Side-chain changes in a nanobody designed against the quinol monooxygenase YgiN

The target is the quinol monooxygenase YgiN from Rhodobacterales, and the sequence used may represent one domain of the protein. The site combines a helical surface with neighbouring β-strands and presents acidic, basic and hydrophobic side chains.

Target sequence: MSAVQLTGRMTAPPERCDEVRAAMDEHIRLTRAEAGCLFFELRETEDGVFEVSELFQSRAAFDAHQTRTRASAWFRITGDLPRDYDVADL

Starting nanobody (VHH, 125 residues): QVQLVESGGGSVQAGGSLRLSCAASGSPLSDYTVGWFRQAPGKEREGVAALDAVMRLKYYANSVKGRFTVSLDNAKNTVYLQMNSLKPEDTALYYCAAREEYTYRPLEEENLDYWGQGTQVTVSA

Computed backbone of the complex, before any changes:
């Protein structure tokens, strides 16, 4: 059973940054509580640049995470922002 | 609900580049997962790269990582496969395929619903 890694970045224009910042902690908390989440980091590394790194123990756990995220307040807030994420089996 | 047409195939020397296009009609690809697959003579069809356009997730087979890039142009409703540093073993008939919304294991062909006709890529040594 292969672990699944997601890495990447999302960017927000200055007028959107406060709402993204306000939404980050709950998204981190919910993601880290998901079954099979081995690692989840989301950080603002520069103003308006948000980097993510995730590791899930299985493809099933990763798929469940994607399903929850797509329906989440986090995605409602950030879903239209530019992002570039790569998924890899480890 | 979506019709897919591949183009951009051709012949190239090893080390060269090609850009394949998968143009869609009937529905916006921004609601789809789109995958690129290839079949070399005598081989099974295999997944090469895929893009979940909703969640903006990109998938690559190990054999093409670092050389191939998948992207979407929403205005043209077209997914591209940029193929750099081509090798003779990349010679194959390349297909695009799609499924609406999130697709489990999008590099496995049985998980895609709509298929194009294919475009030939030939890489000479």
């Amino acid at each position: 059973m292969s672990a699944v890694q997601l890495t990447g970045r999302m960017t927000a224009p200055p007028e959107r940054c406060d709402e993204v910042r306000a939404a980050m902690d709950e998204h981190i908390r919910l993601t880290r509580a998901e079954a099979g989440c081995l690692f989840f980091e989301l950080r603002e590394t520069e103003d308006g640049v948000f980097e993510v790194s995730e590791l899930f123990q299985s493809r099933a756990a990763f798929d469940a995470h994607q399903t929850r995220t797509r329906a989440s307040a986090w995605f409602r807030i950030t879903g239209d922002l530019p992002r570039d994420y790569d998924v890899a089996d480890l | 609900q979506v019709q897919l047409v591949e183009s951009g195939g051709g012949s190239v020397q090893a080390g060269g580049s090609l850009r394949l296009s998968c143009a869609a009609s009937g529905s916006p690809l921004s609601d789809y997962t789109v995958g690129w697959f290839r079949q070399a003579p005598g081989k099974e069809r295999e997944g090469v790269a895929a893009l979940d356009a909703v969640m903006r997730l990109k998938y690559y087979a190990n054999s093409v990582k670092g050389r191939f890039t998948v992207s979407l142009d929403n205005a043209k409703n077209t997914v591209y496969l940029q193929m750099n540093s081509l090798k003779p073993e990349d010679t194959a008939l390349y297909y695009c395929a799609a499924r609406e919304e999130y697709t489990y294991r999008p590099l496995e062909e049985e998980n895609l619903d709509y298929w194009g006709q294919g475009t030939q890529v030939t890489v000479s040594a």

Residues are numbered sequentially along each chain, not by an antibody convention. All structures and binding changes are computed, and none is measured in the laboratory. Each step mutates the baseline, the best design so far, and is compared with it.

In the starting model, the nanobody's CDR2 meets the target's strand residues Arg83 to Val87 and helical residues Phe62, Gln66, Thr69, Arg70 and Phe75. Its CDR3 lies against the target's helical Arg59, Asp63 and Gln66. Mutations always refer to the binder.

Step 1 combines L57T in CDR2 with Y104H in CDR3. Leu57 contacts the target's Phe62, Gln66, Tyr85 and Val87, while Tyr104 rests against its Asp63. Following these mutations, the binder is predicted to bind less tightly, and the baseline stands. The complex cannot be modelled with confidence, so no new contacts can be assigned. A small polar threonine may suit leucine's largely hydrophobic surroundings poorly, but the two effects are not separated.

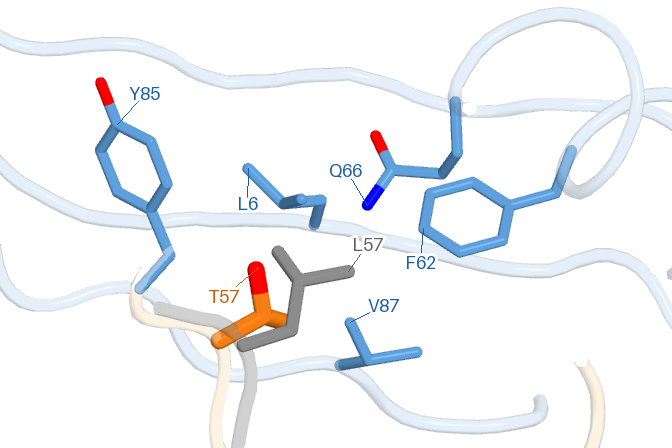
L57T with target Leu6, Phe62, Gln66, Tyr85 and Val87; in the close-ups the old side chain is gray, the new one orange and the target blue. The close-ups each come from a single predicted structure, whose polar contacts are dashed; only those that persist from model to model count as bonds in the text.

Step 2 pairs Y104R with R105A in CDR3, where Tyr104 lies against the target's Asp63 and Arg105 against its Arg59. The prediction for the pair is far better binding, and both mutations enter the baseline. Arg104 forms a salt bridge with Asp63, while Ala105 only grazes Arg59. The gain may come from pairing opposite charges, from removing a positive charge beside a target arginine, or from both.

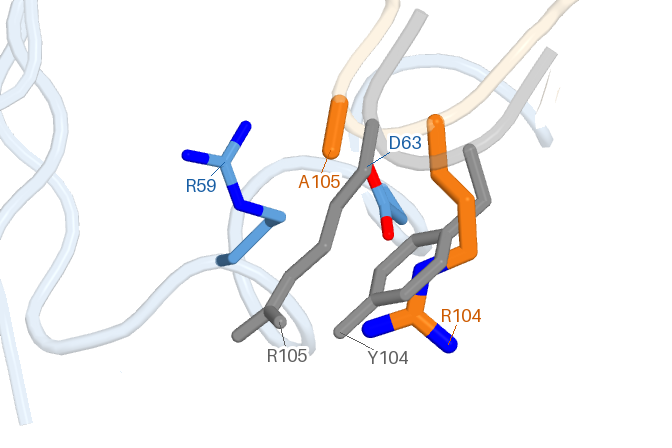
Y104R and R105A with target Arg59 and Asp63.

Step 3 makes R104Y, replacing the arginine that bridges to the target's Asp63 while keeping Ala105. Relative to the baseline, the predicted interaction is weaker, so Arg104 stays. Tyrosine touches Asp63 but forms no salt bridge. This isolates a contribution from position 104, probably reflecting a better polar match to the carboxylate, and leaves the contribution of Ala105 open.

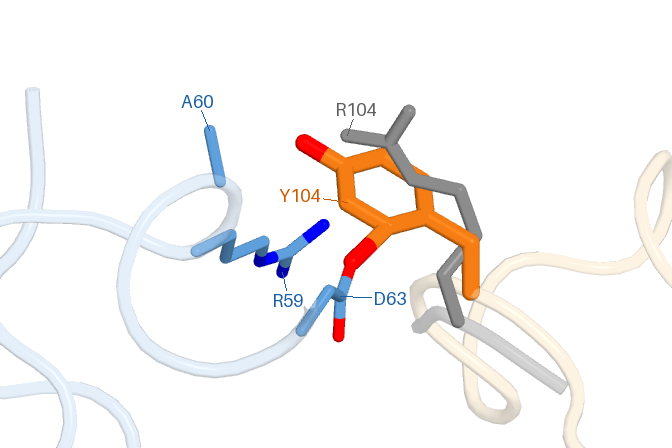
R104Y with target Arg59, Ala60 and Asp63.

Step 4 makes Y59S in CDR2, where Tyr59 leans on the target's Val87. With this mutation, the binder is expected to bind less tightly, and tyrosine is retained. Serine makes only marginal contact with Val87, and is probably too short to cover the hydrophobic surface that the ring reaches.

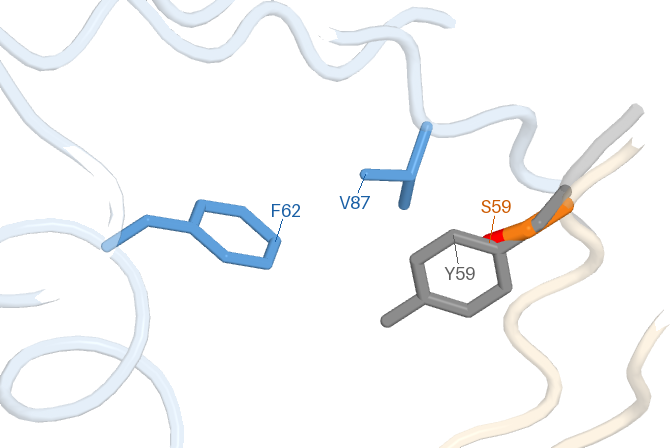
Y59S with target Phe62 and Val87.

Step 5 makes D52E at a CDR2 aspartate with no consistent target contact. The computed verdict is better binding, and Glu52 joins the baseline. The glutamate forms a salt bridge with the target's Arg70, suggesting that one extra methylene brings the same charge within reach. Nearby contacts also shift. Binder Met55 gains target Arg83 and loses Thr69, binder Tyr102 gains Phe62 and Arg70, and binder Val54 and Leu57 part from Arg70 and Gln66, respectively.

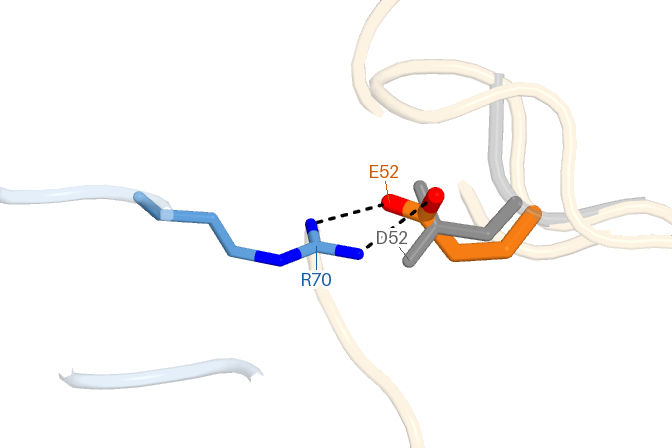
D52E with target Arg70.

Step 6 makes Y59V, exchanging the ring that contacts the target's Val87 for a branched aliphatic group. The modelled interaction becomes far weaker, and the baseline is unchanged. Valine scarcely reaches Val87, and binder Tyr102 loses its contact with target Phe62. Taken with the serine result, this suggests that hydrophobicity cannot make up for a short side chain here.

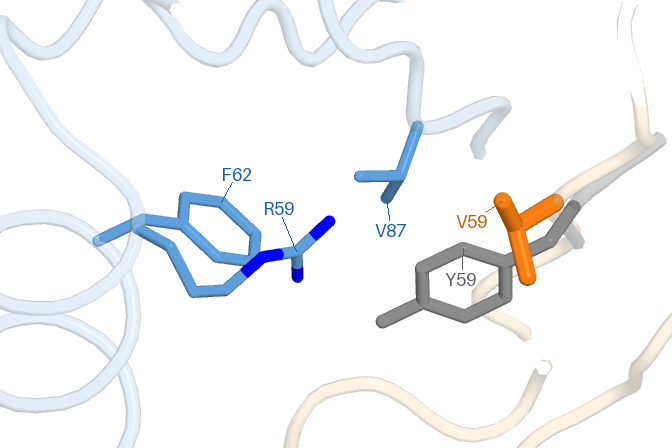
Y59V with target Arg59, Phe62 and Val87.

Step 7 makes R56Y in CDR2. Arg56 lies against the target's Arg83 and shares a backbone hydrogen bond with its Tyr85. After this mutation, the binder is predicted to bind more tightly, and Tyr56 is carried forward. Tyrosine preserves both interactions and also contacts target Asp84, while binder Lys58 gains a salt bridge to target Asp86. A neutral ring probably offers Arg83 a broad surface without the repulsion between two arginines.

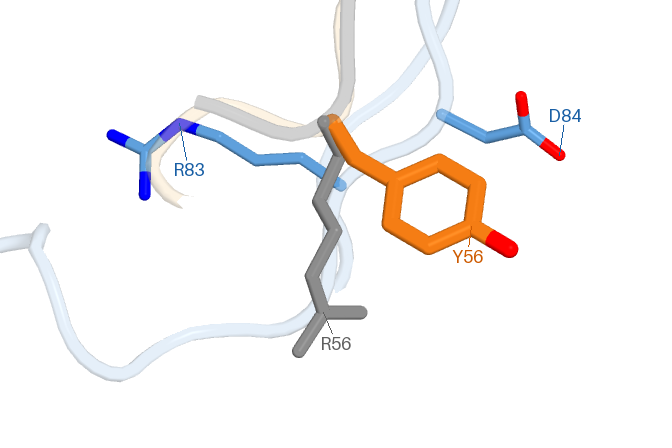
R56Y with target Arg83 and Asp84.

Step 8 makes Y102Q in CDR3. Tyr102 hydrogen-bonds to the target's Asp63 and lies against Asp63, Gln66 and Arg70. Predicted binding is far worse, and Tyr102 remains. Glutamine gives up these contacts for a hydrogen bond to target Thr67. Binder Val54 regains target Arg70, and binder Leu57 meets Phe62 and Gln66, evidently without compensating. A flexible amide seems a poor substitute for a ring that spans the helical surface and positions a hydroxyl.

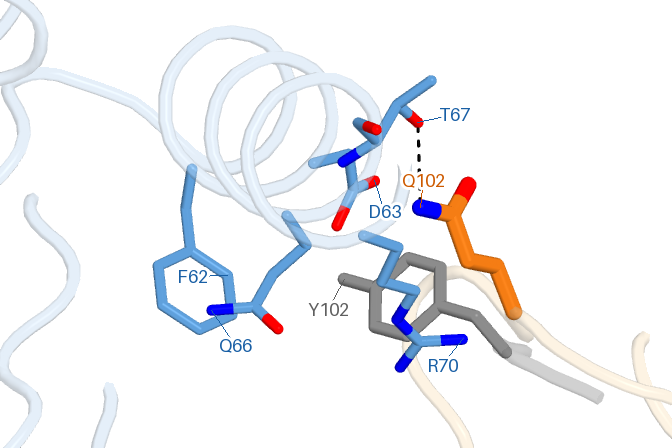
Y102Q with target Phe62, Asp63, Gln66, Thr67 and Arg70.

Step 9 makes A105G, removing a methyl group that only brushes the target's Arg59. Relative to the baseline, the computed interaction is neither clearly stronger nor weaker, and alanine is kept. Glycine has no persistent target contact, so the methyl appears to contribute little.

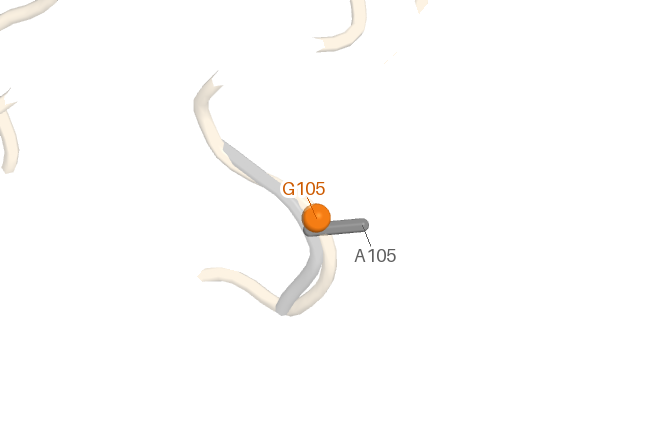
A105G, with no target residue near enough to be drawn.

Step 10 combines M55G with Y102H. Met55 in CDR2 contacts the target's Arg70, Phe75 and Arg83, while Tyr102 contacts Asp63, Gln66 and Arg70. With both mutations, the binder is expected to bind far less tightly, and neither is adopted. His102 retains tyrosine's contacts, including the hydrogen bond to Asp63. Gly55 only skims target Arg83 and Tyr85, and binder Val54 picks up Arg70. Loss of the long hydrophobic methionine is a plausible cause, although neither mutation is tested alone.

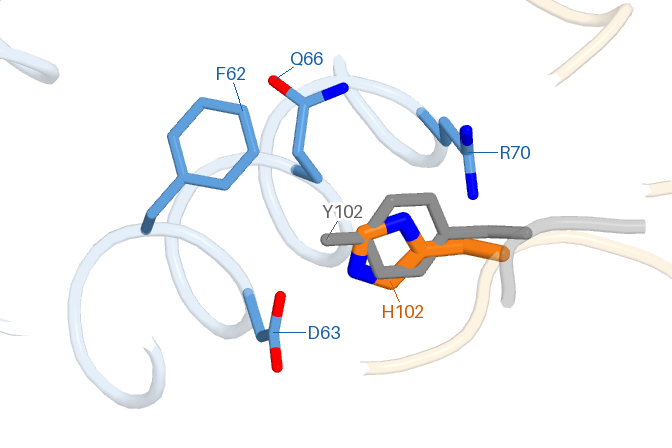
Y102H with target Phe62, Asp63, Gln66 and Arg70.

Step 11 makes Y56D, replacing the ring that lies across the target's Arg83 and Asp84. The prediction is far worse binding, so Tyr56 stays. Aspartate keeps the Arg83 contact and the backbone hydrogen bond to target Tyr85, but loses Asp84, and binder Lys58 loses its bridge to Asp86. Although opposite in charge to Arg83, it forms no salt bridge. This position seems to favor a large neutral surface, perhaps because the strand carries both charges.

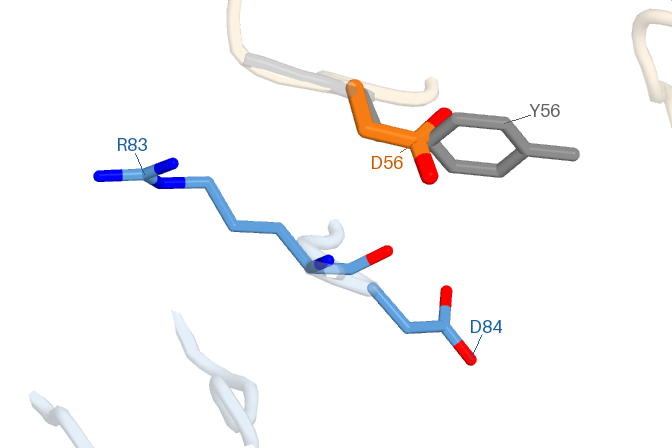
Y56D with target Arg83 and Asp84.

Step 12 combines L57I with Y102I. Leu57 now contacts the target's Tyr85 and Val87, and Tyr102 spans Asp63, Gln66 and Arg70. Together, the mutations make the modelled interaction far weaker, and both are discarded. Ile57 keeps leucine's partners and adds target Leu6, whereas Ile102 retains only Arg70 and cannot hydrogen-bond to Asp63. The contacts point toward position 102, but a cost from β-branching at 57 cannot be excluded.

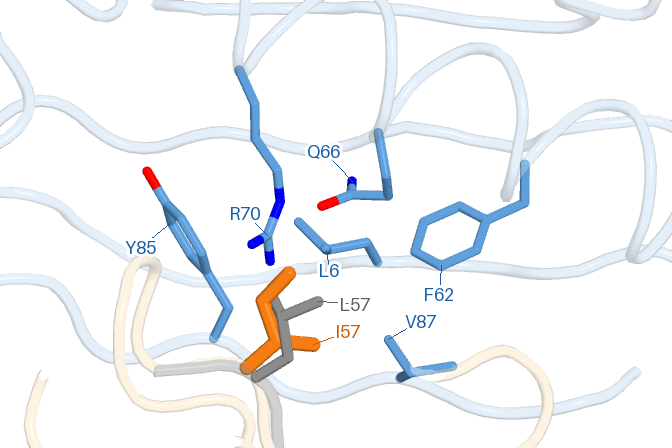
L57I with target Leu6, Phe62, Gln66, Arg70, Tyr85 and Val87.

Step 13 makes T33I in CDR1, at a threonine with no regular target contact. Following this mutation, the binder is predicted to bind far less tightly, and Thr33 is retained. Isoleucine does not engage the target either, and the only addition is a contact between binder Arg104 and target Arg59. The contacts do not explain so large a loss, though an indirect effect on loop shape is possible.

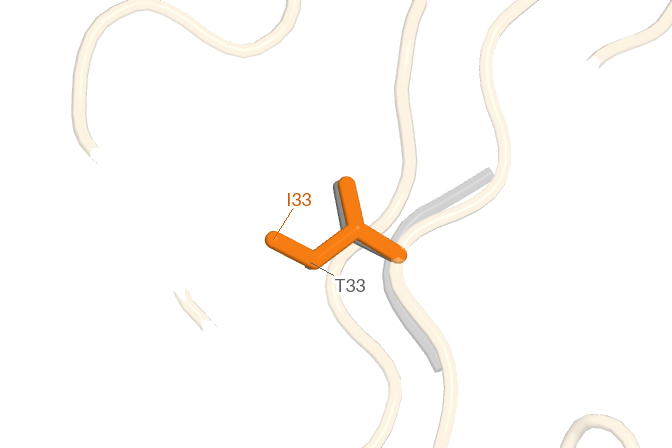
T33I, with no target residue close enough to appear.

Step 14 makes Y102L, again replacing the tyrosine that hydrogen-bonds to the target's Asp63 and contacts Gln66 and Arg70. Computed binding is worse, and the baseline holds. Leucine touches only Arg70. The penalty is smaller than with glutamine, suggesting that hydrophobic bulk replaces part of the ring's role but not its polar link to Asp63.

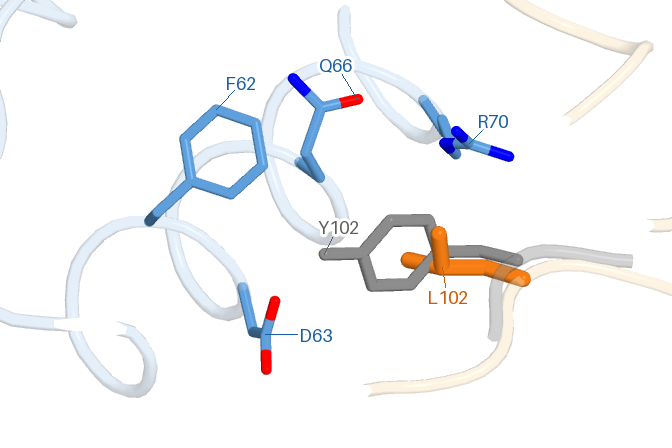
Y102L with target Phe62, Asp63, Gln66 and Arg70.

Step 15 makes K58N in CDR2. Lys58 forms salt bridges with the target's Asp84 and Asp86, rests against Tyr85, and shares backbone hydrogen bonds with Tyr85 and Val87. Against the baseline, the predicted interaction is far weaker, so lysine stays. Asparagine holds no stable target contact, even through its backbone, and binder Tyr56 loses target Asp84. The short neutral side chain appears to forfeit both the charge pairing and the strand-like attachment at this position.

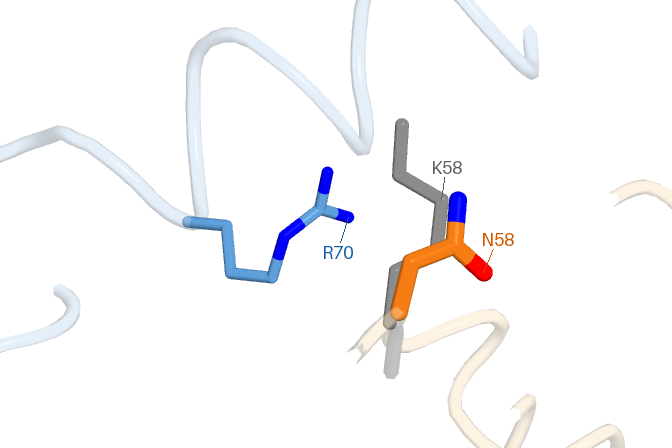
K58N with target Arg70, the old binder superimposed on the new pose.

Step 16 makes R104H. In the current baseline, Arg104 touches the target's Asp63 without the salt bridge seen earlier. With histidine, the binder is expected to bind about as tightly, and Arg104 is kept. His104 hydrogen-bonds to Asp63 and contacts target Arg59, so a suitably placed donor may serve as well as a full positive charge. This casts suspicion on L57T in step 1, although the rest of the binder differs between the two steps.

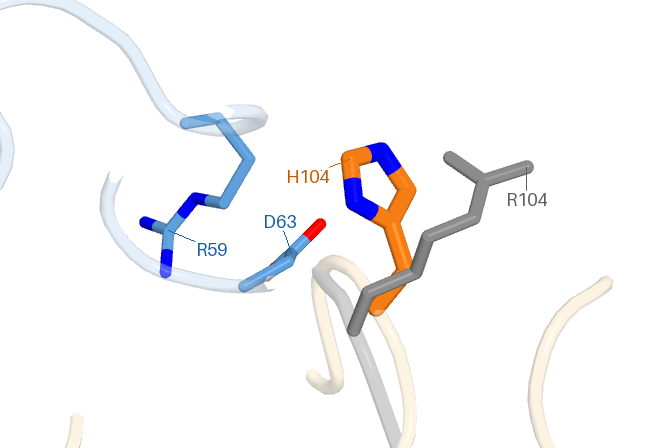
R104H with target Arg59 and Asp63.

Step 17 makes K58L, replacing the lysine that pairs with the target's Asp84 and Asp86. The prediction is worse binding, and Lys58 remains. Leucine loses the salt bridges but, unlike asparagine, preserves the backbone hydrogen bonds to target Tyr85 and Val87, which may explain its smaller penalty. Binder Val54 gains a backbone hydrogen bond to target Arg83, while binder Met55 loses contact with that residue. Both the charge and the backbone pairing seem to contribute.

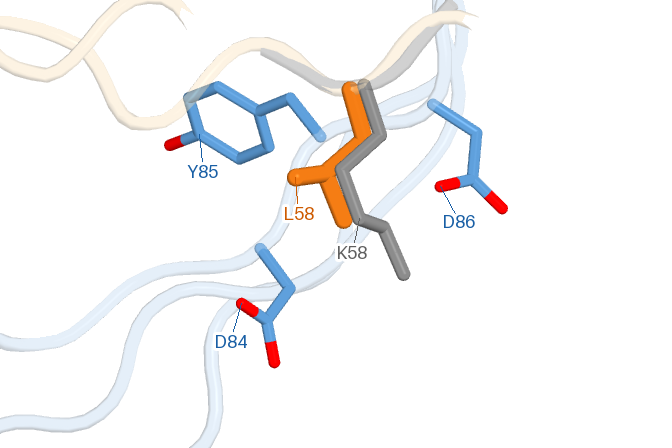
K58L with target Asp84, Tyr85 and Asp86.

Step 18 makes Y59H, changing the ring that rests against the target's Val87. Relative to the baseline, the modelled interaction is weaker, and Tyr59 is retained. Histidine still contacts Val87, so the contacts alone do not account for the loss. Its smaller, more polar ring may cover the valine less effectively.

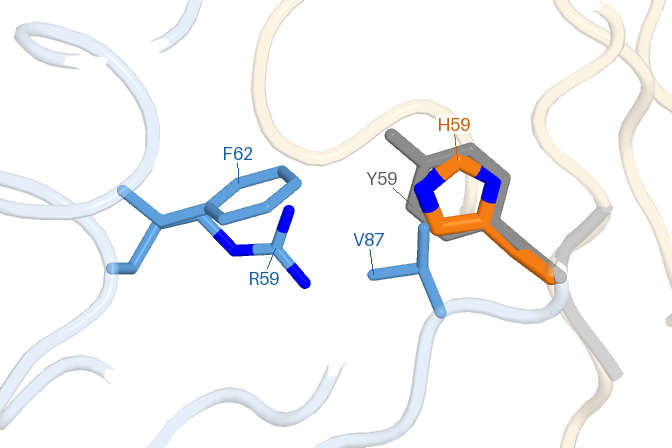
Y59H with target Arg59, Phe62 and Val87.

The best design overall is the baseline reached in step 7, carrying D52E, R56Y, Y104R and R105A. It is predicted to bind far better than the starting nanobody, and its interface is modelled with confidence.

Final sequence: QVQLVESGGGSVQAGGSLRLSCAASGSPLSDYTVGWFRQAPGKEREGVAALEAVMYLKYYANSVKGRFTVSLDNAKNTVYLQMNSLKPEDTALYYCAAREEYTRAPLEEENLDYWGQGTQVTVSA

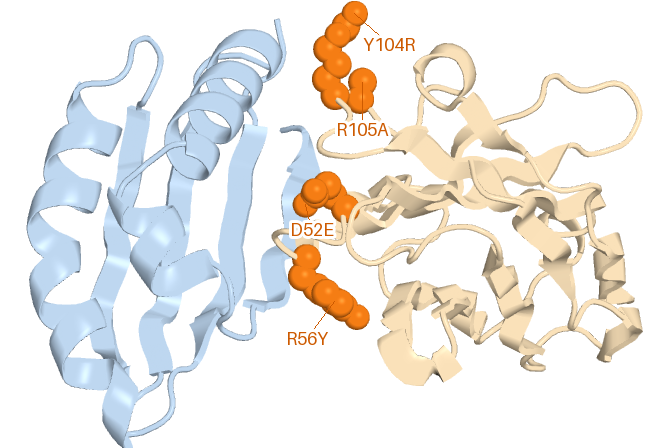
The whole final complex, with the target pale blue, the binder pale orange and side chains that differ from the start as orange spheres.

Along the target's strand, the predictions favor a CDR2 that pairs its backbone with Tyr85 and Val87. Binder position 58 is best served by a long positive lysine reaching Asp84 and Asp86, position 56 by a neutral aromatic ring over Arg83, and position 59 by tyrosine against Val87. Binder Leu57 and Met55 supply hydrophobic contact, the former with Tyr85 and Val87 and the latter with Phe75 and nearby arginines, though neither is tested in isolation.

On the helical surface, the predictions favor glutamate at binder position 52 to reach the target's Arg70, and tyrosine at 102 to span Gln66 and Arg70 while hydrogen-bonding to Asp63. Position 104 does better with arginine than with tyrosine beside Asp63, and histidine does about as well as arginine. Position 105 accepts alanine or glycine. The predictions disfavor arginine or aspartate at 56, loss of the charge at 58, smaller side chains at 59, non-aromatic residues at 102, and isoleucine at 33, even though that position makes no steady contact with the target.